# Side-chain replacements in a minibinder against an RNA polymerase sigma subunit

The target is a protein from Actinomycetes annotated as RNA polymerase subunit sigma, possibly a single domain of it.

Target sequence: MQRIVTLANAERAKAGCSPLRVNSRVQAAAQAHADDMAARNYYDHTSPDGSSAGDRMKRAGYRPGAWGENIHKSPKDPDTAMRDWMKSPGHRANILNCGYKDFGVGVNLSGNGPWWVQNFATKL

Starting minibinder, 70 residues: MKNKYKVTFEDKKGKEVILIFDKEKKEVKVSDKSLQSYLEYLYLKYPKVGKMSSALAKKNGLKKVSIALI

A model of the two together, with the target as the first chain:
Amino acid sequence: MQRIVTLANAERAKAGCSPLRVNSRVQAAAQAHADDMAARNYYDHTSPDGSSAGDRMKRAGYRPGAWGENIHKSPKDPDTAMRDWMKSPGHRANILNCGYKDFGVGVNLSGNGPWWVQNFATKL
Amino acid sequence: MKNKYKVTFEDKKGKEVILIFDKEKKEVKVSDKSLQSYLEYLYLKYPKVGKMSSALAKKNGLKKVSIALI
Repeated sequence: MQRIVTLANAERAKAGCSPLRVNSRVQAAAQAHADDMAARNYYDHTSPDGSSAGDRMKRAGYRPGAWGENIHKSPKDPDTAMRDWMKSPGHRANILNCGYKDFGVGVNLSGNGPWWVQNFATKL
Repeated sequence: MKNKYKVTFEDKKGKEVILIFDKEKKEVKVSDKSLQSYLEYLYLKYPKVGKMSSALAKKNGLKKVSIALI
């Protein structure tokens, strides 16, 4: 988890963005989603109950204004996950959105994964 | 003002497909014009971005890549 924070902030620094700050509630939402995808074996931004990343952050006690989510499955290490995200324009756009201030990473290393989640947000 | 969802998909060839759901105007748009009529049908059936975008992805073999509220 710490490695992904470091790598994301290195990329943001190159782009002229302020560093993301880990927020414990945003991280709890990200981890819960990684765990849920692993436990119920689905790969989607939307939970089976219809919840979005924004809804999960609200349930964790965070009030998001703008927010985003990246997910990935299968990389066995954070450097690979981060490299794949940066090669993907949709994922990269979330990482390099200078408007986000808060960040959380979820990782689940279950055998049907690994599962990686990044949640990005600005407080409402 | 955060009132638009942006969902990014990749098709089977790795091409980017972008869905915009404007919550305020109650409008949906997709960058692949061949999917626009089907997306509008899904919006009427599932007026929530999560279910609507998952259904679009499933029917058309798209991989959901990222989501943001912008």

The target's site comprises a strand from Gly65 to His72, a loop stretch from Tyr43 to Gly50, and Ser88 with the helix that follows it, from Pro89 to Asn94. All structures and binding outcomes here are computed predictions, not measurements.

Each variant is built from the best design so far, called the parent, and compared with it. Replacements are always in the binder.

## 1. Lys63 to His, Val65 to Ile

Both positions lie in the binder's fourth strand. The starting design cannot be placed reliably on the target, so their original contacts are unknown. The variant performs about the same in silico, and its placement is just as uncertain. The parent stays.

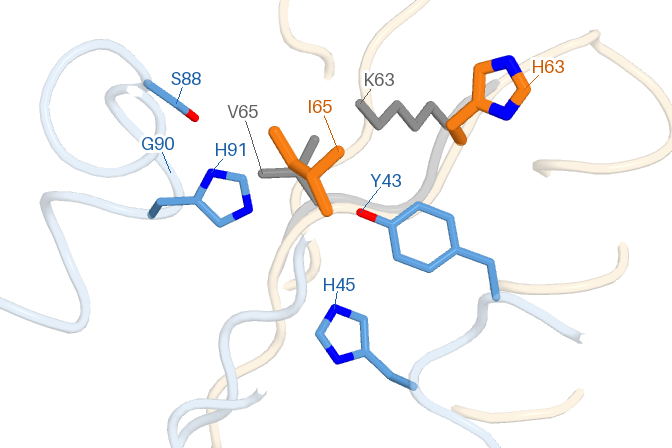
Val65 to Ile and Lys63 to His near target Tyr43, His45 and His91, with old side chains in gray, new ones in orange and target residues in blue. Throughout, dashed lines are the polar contacts of just the one model drawn; the text goes by what most predictions agree on, which may be fewer bonds.

## 2. Ser54 to Glu, Ser66 to Asn

Two serines without known contacts, in the second helix and fourth strand, give way to larger polar residues. This variant is predicted to bind more weakly and is dropped. There is no dependable model of the complex to explain why.

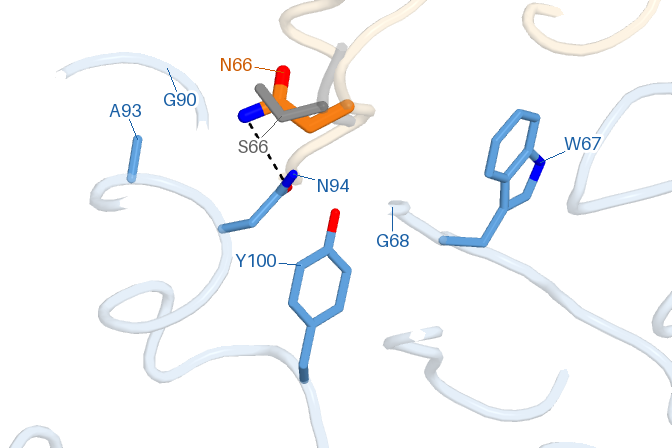
Ser66 to Asn, with the old binder laid onto the new pose, near target Trp67, Gly90 and Asn94.

## 3. Val65 to Ile, Leu69 to Glu

Ile65 returns, now with an acid in place of a leucine further along the fourth strand. Neither old residue has an established partner. The pair underperforms in silico and remains poorly placed. Since Ile65 is tolerated in variant 1, Glu69 is the likelier cause, though it is not tested alone.

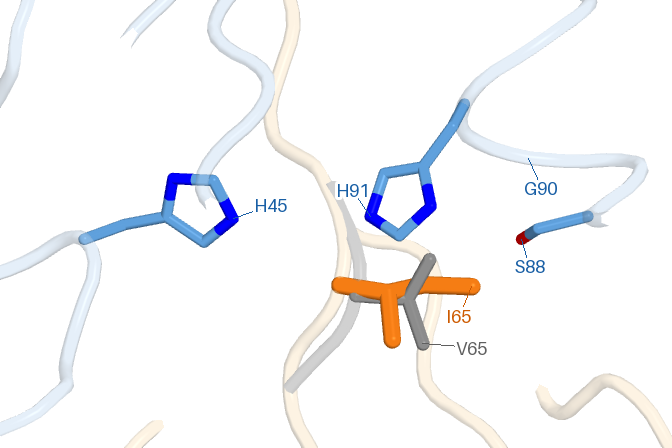
Val65 to Ile beside target His45, Ser88, Gly90 and His91.

## 4. Lys2 to Gly, Lys51 to Arg, Ser66 to Thr, Leu69 to Met

A lysine in the N-terminal loop loses its side chain, and three conservative replacements fall in the second helix and fourth strand, all at positions with unknown contacts. Predicted binding is essentially unchanged. No clear binding mode emerges, and the starting design remains the parent.

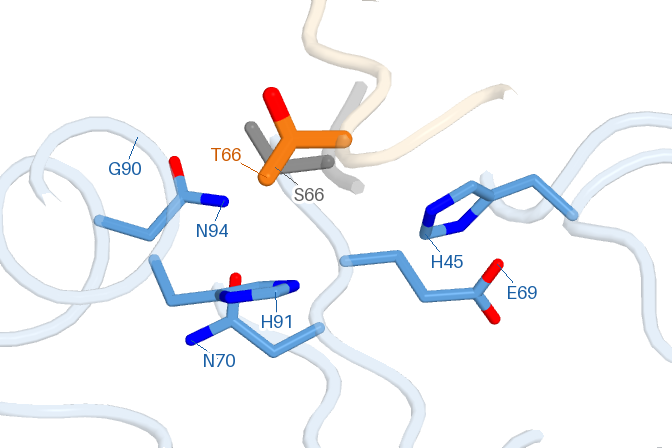
Ser66 to Thr among target His45, Glu69, His91 and Asn94.

## 5. Val65 to Asp, Ser66 to Thr

These neighbors in the fourth strand, still without assigned contacts, gain a negative charge and a beta branch respectively. The result is expected to be a weaker binder and is set aside. Aspartate is a poor strand former, which may contribute, but the modelled complex is too uncertain to say.

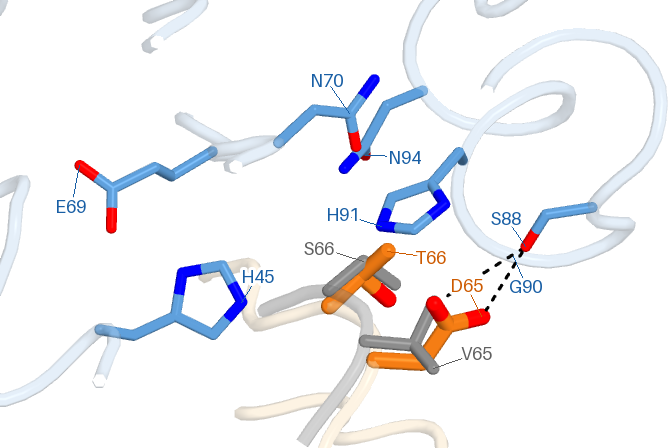
Ser66 to Thr and Val65 to Asp, with target His45, Glu69, Ser88 and His91.

## 6. Lys51 to Thr, Ser66 to Tyr

The second helix gives up a positive charge and the fourth strand takes an aromatic ring, again where the old contacts are undefined. This combination underperforms the parent in silico and is discarded. Without a reliable placement, the cause stays open.

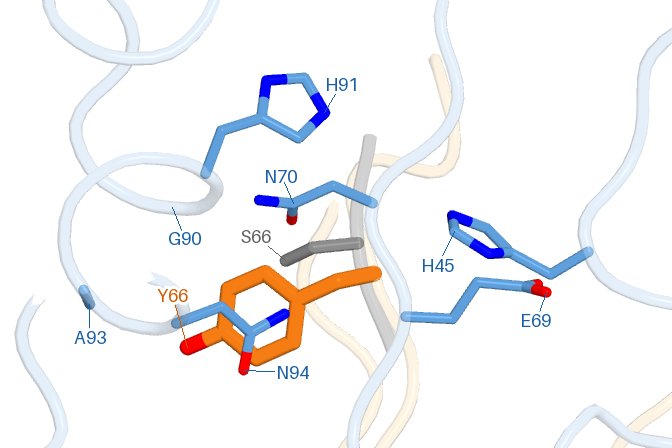
Ser66 to Tyr near target His45, Gly90, His91 and Ala93.

## 7. Ser66 to Ala, Leu69 to Lys

In the fourth strand, Ser66 loses its hydroxyl and Leu69 becomes long, flexible and charged. Neither has known contacts in the parent. The variant is predicted to bind more tightly and becomes the new parent.

The binder now has a well-defined position, with its fourth strand running along the target's strand. Lys69 forms a backbone-to-backbone hydrogen bond with target Trp67 and rests against that residue. Ala66 sits against target Gly90 and His91, and its backbone hydrogen bonds to target His45. A methyl group plausibly suits the tight space by the target helix, while lysine can lay its hydrocarbon stem on an indole ring and keep its charge in water. The two replacements arrive together, so neither gets sole credit.

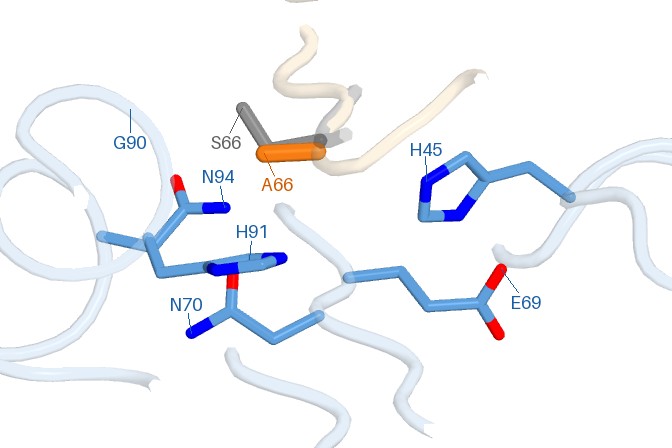
Ser66 to Ala with target His45, Gly90, His91 and Asn94.

## 8. Gly50 to Ser, Ser54 to Leu

In the binder's second helix, Gly50 grazes target Thr46 and Ser54 hydrogen bonds to target Asp44. With both replaced, the design is expected to be a much weaker binder, and the parent stays.

The defined placement is lost. Leucine's side chain cannot make serine's hydrogen bond, and a side chain at binder position 50 may crowd the target loop. Either could be responsible.

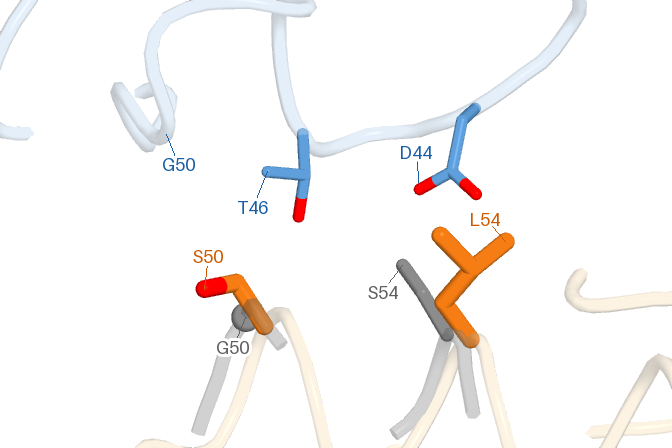
Binder Gly50 to Ser and Ser54 to Leu opposite target Asp44, Thr46 and Gly50.

## 9. Thr8 to Val, Ile67 to Leu

Thr8, in the first strand, lies against target Gly90. Ile67, in the fourth, touches target His45, Trp67 and Glu69, while its backbone hydrogen bonds to the target's Glu69 backbone and to Asn94. The variant underperforms in silico and is not kept.

Its position on the target becomes uncertain. Leucine favors strands less than isoleucine does, and valine lacks threonine's hydroxyl, but these possible causes cannot be separated.

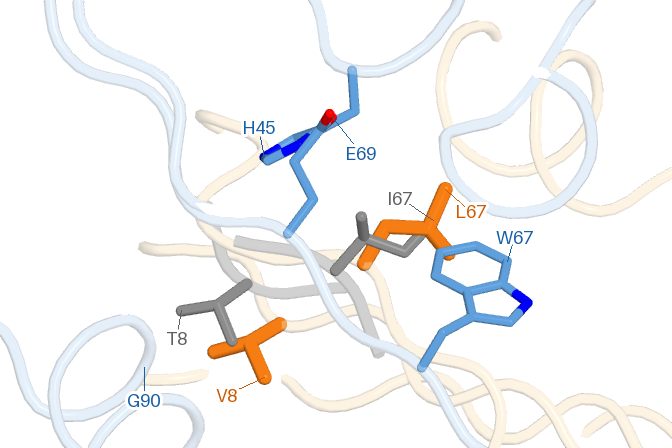
Ile67 to Leu and Thr8 to Val, with target His45, Trp67, Glu69 and Gly90.

## 10. Lys6 to Gly, Ala66 to Gln

Lys6, in the first strand, only brushes target Ala93, whereas Ala66 nestles against target Gly90 and His91. Predicted binding is far weaker after these replacements, which are dropped.

No reliable complex remains. Glutamine is probably too large for the space beside the target helix, and a glycine within a strand may also loosen the binder's own sheet.

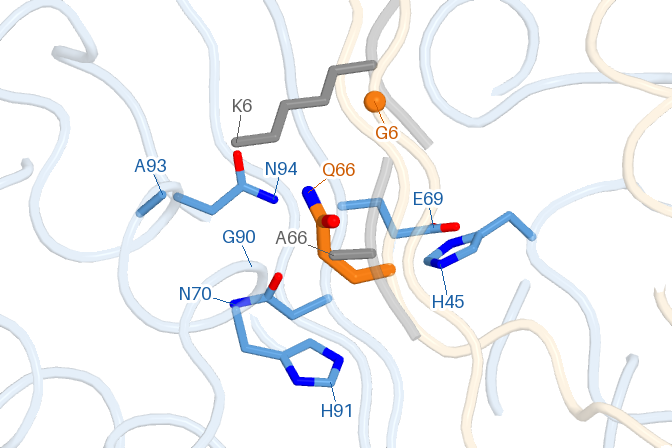
Ala66 to Gln and Lys6 to Gly near target Gly90, His91, Ala93 and Asn94.

## 11. Glu16 to Asp, Lys69 to Ile

Glu16, in the second strand, touches target Pro89 and hydrogen bonds to the backbone of target Gly90. Lys69 pairs with target Trp67. The variant underperforms by a wide margin in silico, leaving the parent in place.

The binder no longer settles on the site. Aspartate may be too short to reach the start of the target helix, where exposed backbone NH groups suit a carboxylate. Isoleucine also restores a branched hydrophobic residue at 69, like the starting leucine.

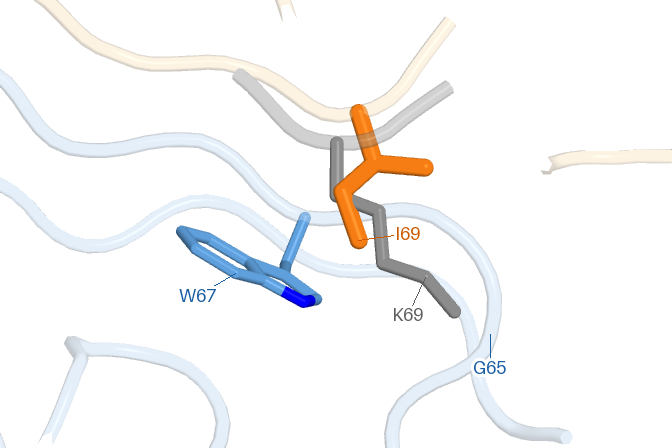
Lys69 to Ile beside target Gly65 and Trp67.

## 12. Met1 to Gln, Glu10 to Gln, Ala66 to Ser, Ile67 to Val

The terminal Met1 has no lasting target contact, and Glu10 in the first strand just reaches target Ser88. Ala66 and Ile67 are central, touching target His91 and Trp67 respectively, among others. This design is predicted to bind more weakly and is set aside.

Its placement is unreliable. The restored hydroxyl at 66 and the shorter side chain at 67 are the natural suspects, although four simultaneous changes leave that unproven.

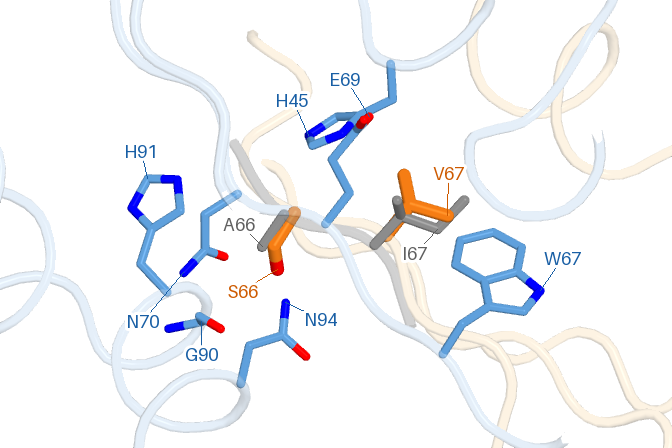
Ile67 to Val and Ala66 to Ser among target His45, Trp67, Glu69 and His91.

## 13. Lys51 to Arg, Ile70 to Met

Neither Lys51 in the second helix nor Ile70 at the C terminus contacts the target consistently. The variant outperforms the parent in silico, and both replacements are carried forward.

Met70 makes a glancing contact with target Ala66, Arg51 has no regular partner, and binder Tyr5 loses its contact with target Trp67. These changes do not explain the gain.

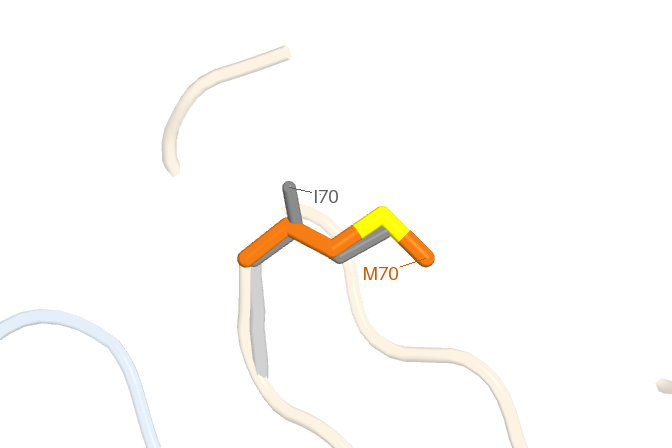
Ile70 to Met, with no target residue near enough to be drawn.

## 14. Val30 to Ile, Lys64 to Pro, Val65 to Leu, Ile67 to Met

Val30, in the third strand, has no stable target contact; the other three are in the fourth strand. Lys64 lies against target Asp44 and His45, with a salt bridge to Asp44 and a hydrogen bond to Thr46. Val65 touches target His91 and bonds through its backbone to His45 and His91. Ile67 contacts target His45, Trp67 and Glu69. The variant is expected to be a much stronger binder and takes over as parent.

Pro64 gives up the lysine's polar bonds and fits against target Tyr43, Asp44 and Ile71. Leu65 keeps the valine's contacts and adds a backbone-to-backbone hydrogen bond with target Ile71. Met67 retains its backbone bonds and its packing against target His45 and Trp67, though not against Glu69. Ile30 stays out of the interface. Elsewhere, binder Tyr5 regains target Trp67, and binder Glu16 now touches and hydrogen bonds to target Ser88.

A reasonable inference is that the strand pairing lengthens, perhaps helped by proline's rigid backbone, and that this outweighs the lost salt bridge. No single replacement is isolated.

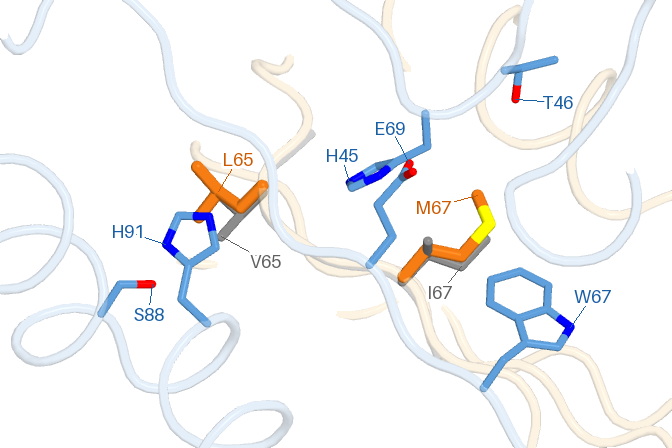
Ile67 to Met and Val65 to Leu with target His45, Trp67, Glu69 and His91.

## 15. Tyr5 to Arg, Arg51 to Glu

Tyr5, in the first strand, leans on target Trp67. In this parent, Arg51 hydrogen bonds to the backbone of target Asp49 and touches target Gly50. The variant roughly matches the parent in silico and is not adopted.

Arg5 still lies against target Trp67, while Glu51 only skims target Thr46. The tolerated charge reversal suggests that the contacts of Arg51 contribute little.

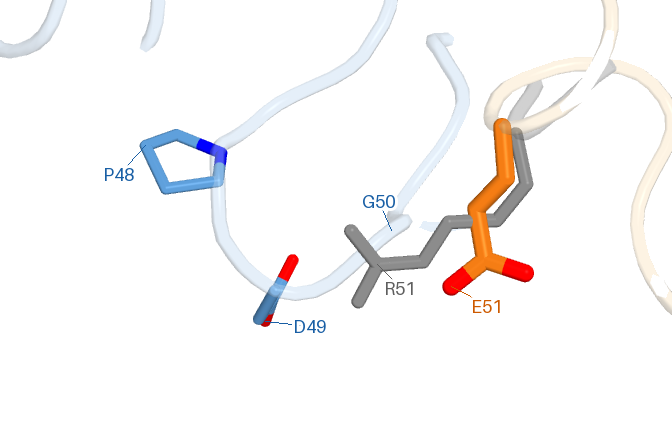
Arg51 to Glu near target Pro48, Asp49 and Gly50.

## 16. Ala66 to Leu, Met67 to Leu

Midway along the paired strand, Ala66 touches target His91 and Met67 touches target His45 and Trp67. The double leucine variant is predicted to bind far more weakly and is discarded.

Leu66 meets target Gly90 and Asn94 instead of His91. Leu67 keeps its packing and its pairing with target Glu69, but its backbone bonds to target His45 in place of Asn94. Binder Glu16 loses its contacts with target Ser88 and Pro89. Bulk at 66 may push the binder away from the target helix, though Leu67, also present in variant 9, could share the blame.

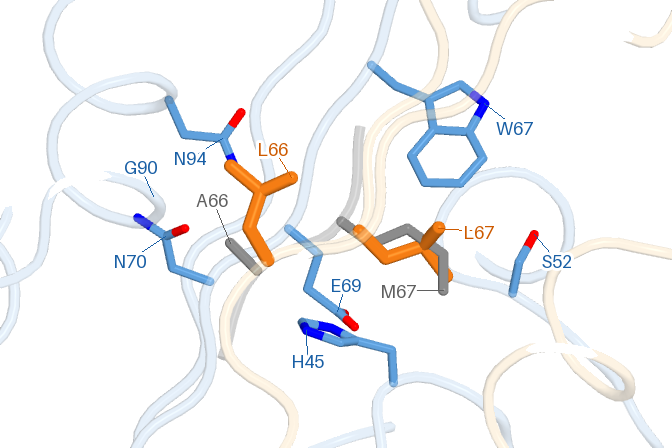
Met67 to Leu and Ala66 to Leu among target His45, Trp67, Gly90 and Asn94.

## 17. Pro64 to Val, Lys69 to Trp

At opposite ends of the fourth strand, Pro64 contacts target Tyr43, Asp44 and Ile71, and Lys69 pairs with target Trp67. This variant underperforms heavily in silico, so the parent stands.

Val64 trades target Ile71 for His45, and Trp69 keeps the lysine's contacts. Binder Ala66 picks up target Gly90, while binder Arg51 slips off target Gly50. Such modest shifts do not account for so large a drop; the loss of proline's rigidity or of lysine's charge may matter more.

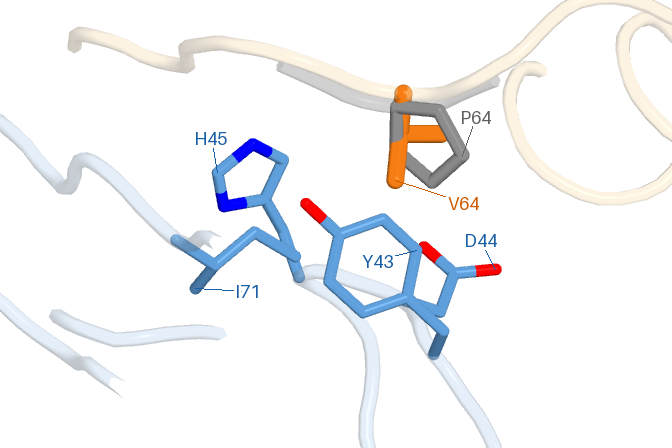
Pro64 to Val beside target Tyr43, Asp44, His45 and Ile71.

## 18. Tyr5 to Trp, Glu24 to Asp

Tyr5 rests on target Trp67, and Glu24 sits in a loop with no persistent target contact. Predicted binding stays about level, and the parent is retained.

Trp5 makes only marginal contact with target Trp67, and Asp24 finds no partner. Binder Met1 gains target Leu124, while binder Arg51 loses target Gly50. Together with variant 15, this suggests that position 5 is permissive.

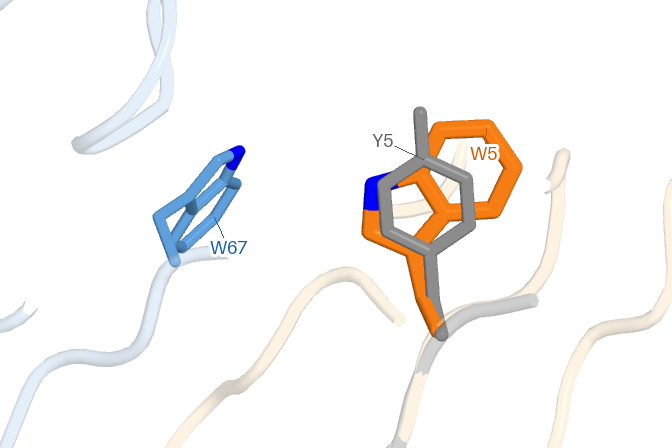
Tyr5 to Trp next to target Trp67.

## The resulting design

The best design is variant 14, which has a confidently modelled interface and is predicted to bind far more tightly than the start. It carries Ala66 and Lys69 from variant 7, Arg51 and Met70 from variant 13, and its own Ile30, Pro64, Leu65 and Met67.

Final sequence: MKNKYKVTFEDKKGKEVILIFDKEKKEVKISDKSLQSYLEYLYLKYPKVGRMSSALAKKNGLKPLAMAKM

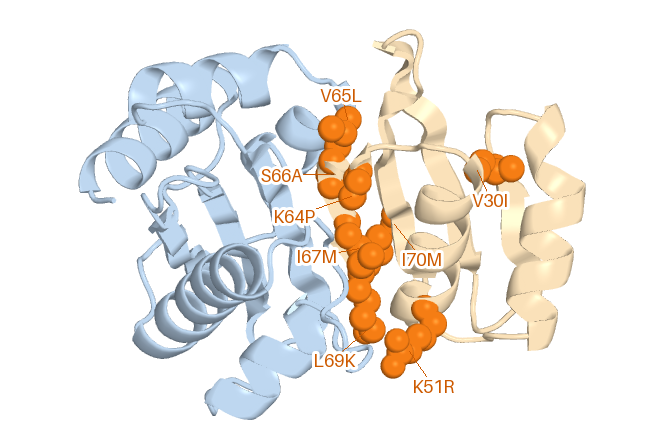
The whole final complex, with the target in pale blue, the binder in pale orange and side chains that differ from the start as orange spheres.

## What this target wants from a binder

The predictions favor a binder strand that pairs with the target's strand, joining the backbones of binder residues 65, 67 and 69 to target Ile71, Glu69 and Trp67. Along it, they favor proline at 64 against target Tyr43 and Ile71, leucine at 65 and a small alanine at 66 against target His91, methionine at 67 against target His45 and Trp67, and lysine at 69 on target Trp67.

On the flanks, the favored design keeps binder Glu16 at the start of the target helix, and the small binder residues Gly50 and Ser54 against target Thr46 and Asp44. Binder positions 5 and 51 appear tolerant.

Variants fare worse in silico when they include a large residue at 66, leucine or valine at 67, valine at 64, aspartate at 65 or 16, larger residues at 50 and 54, or glutamate, isoleucine or tryptophan at 69. Every variant changes several positions, so these preferences are inferred from combinations. The most consistent is to keep position 66 small and nonpolar.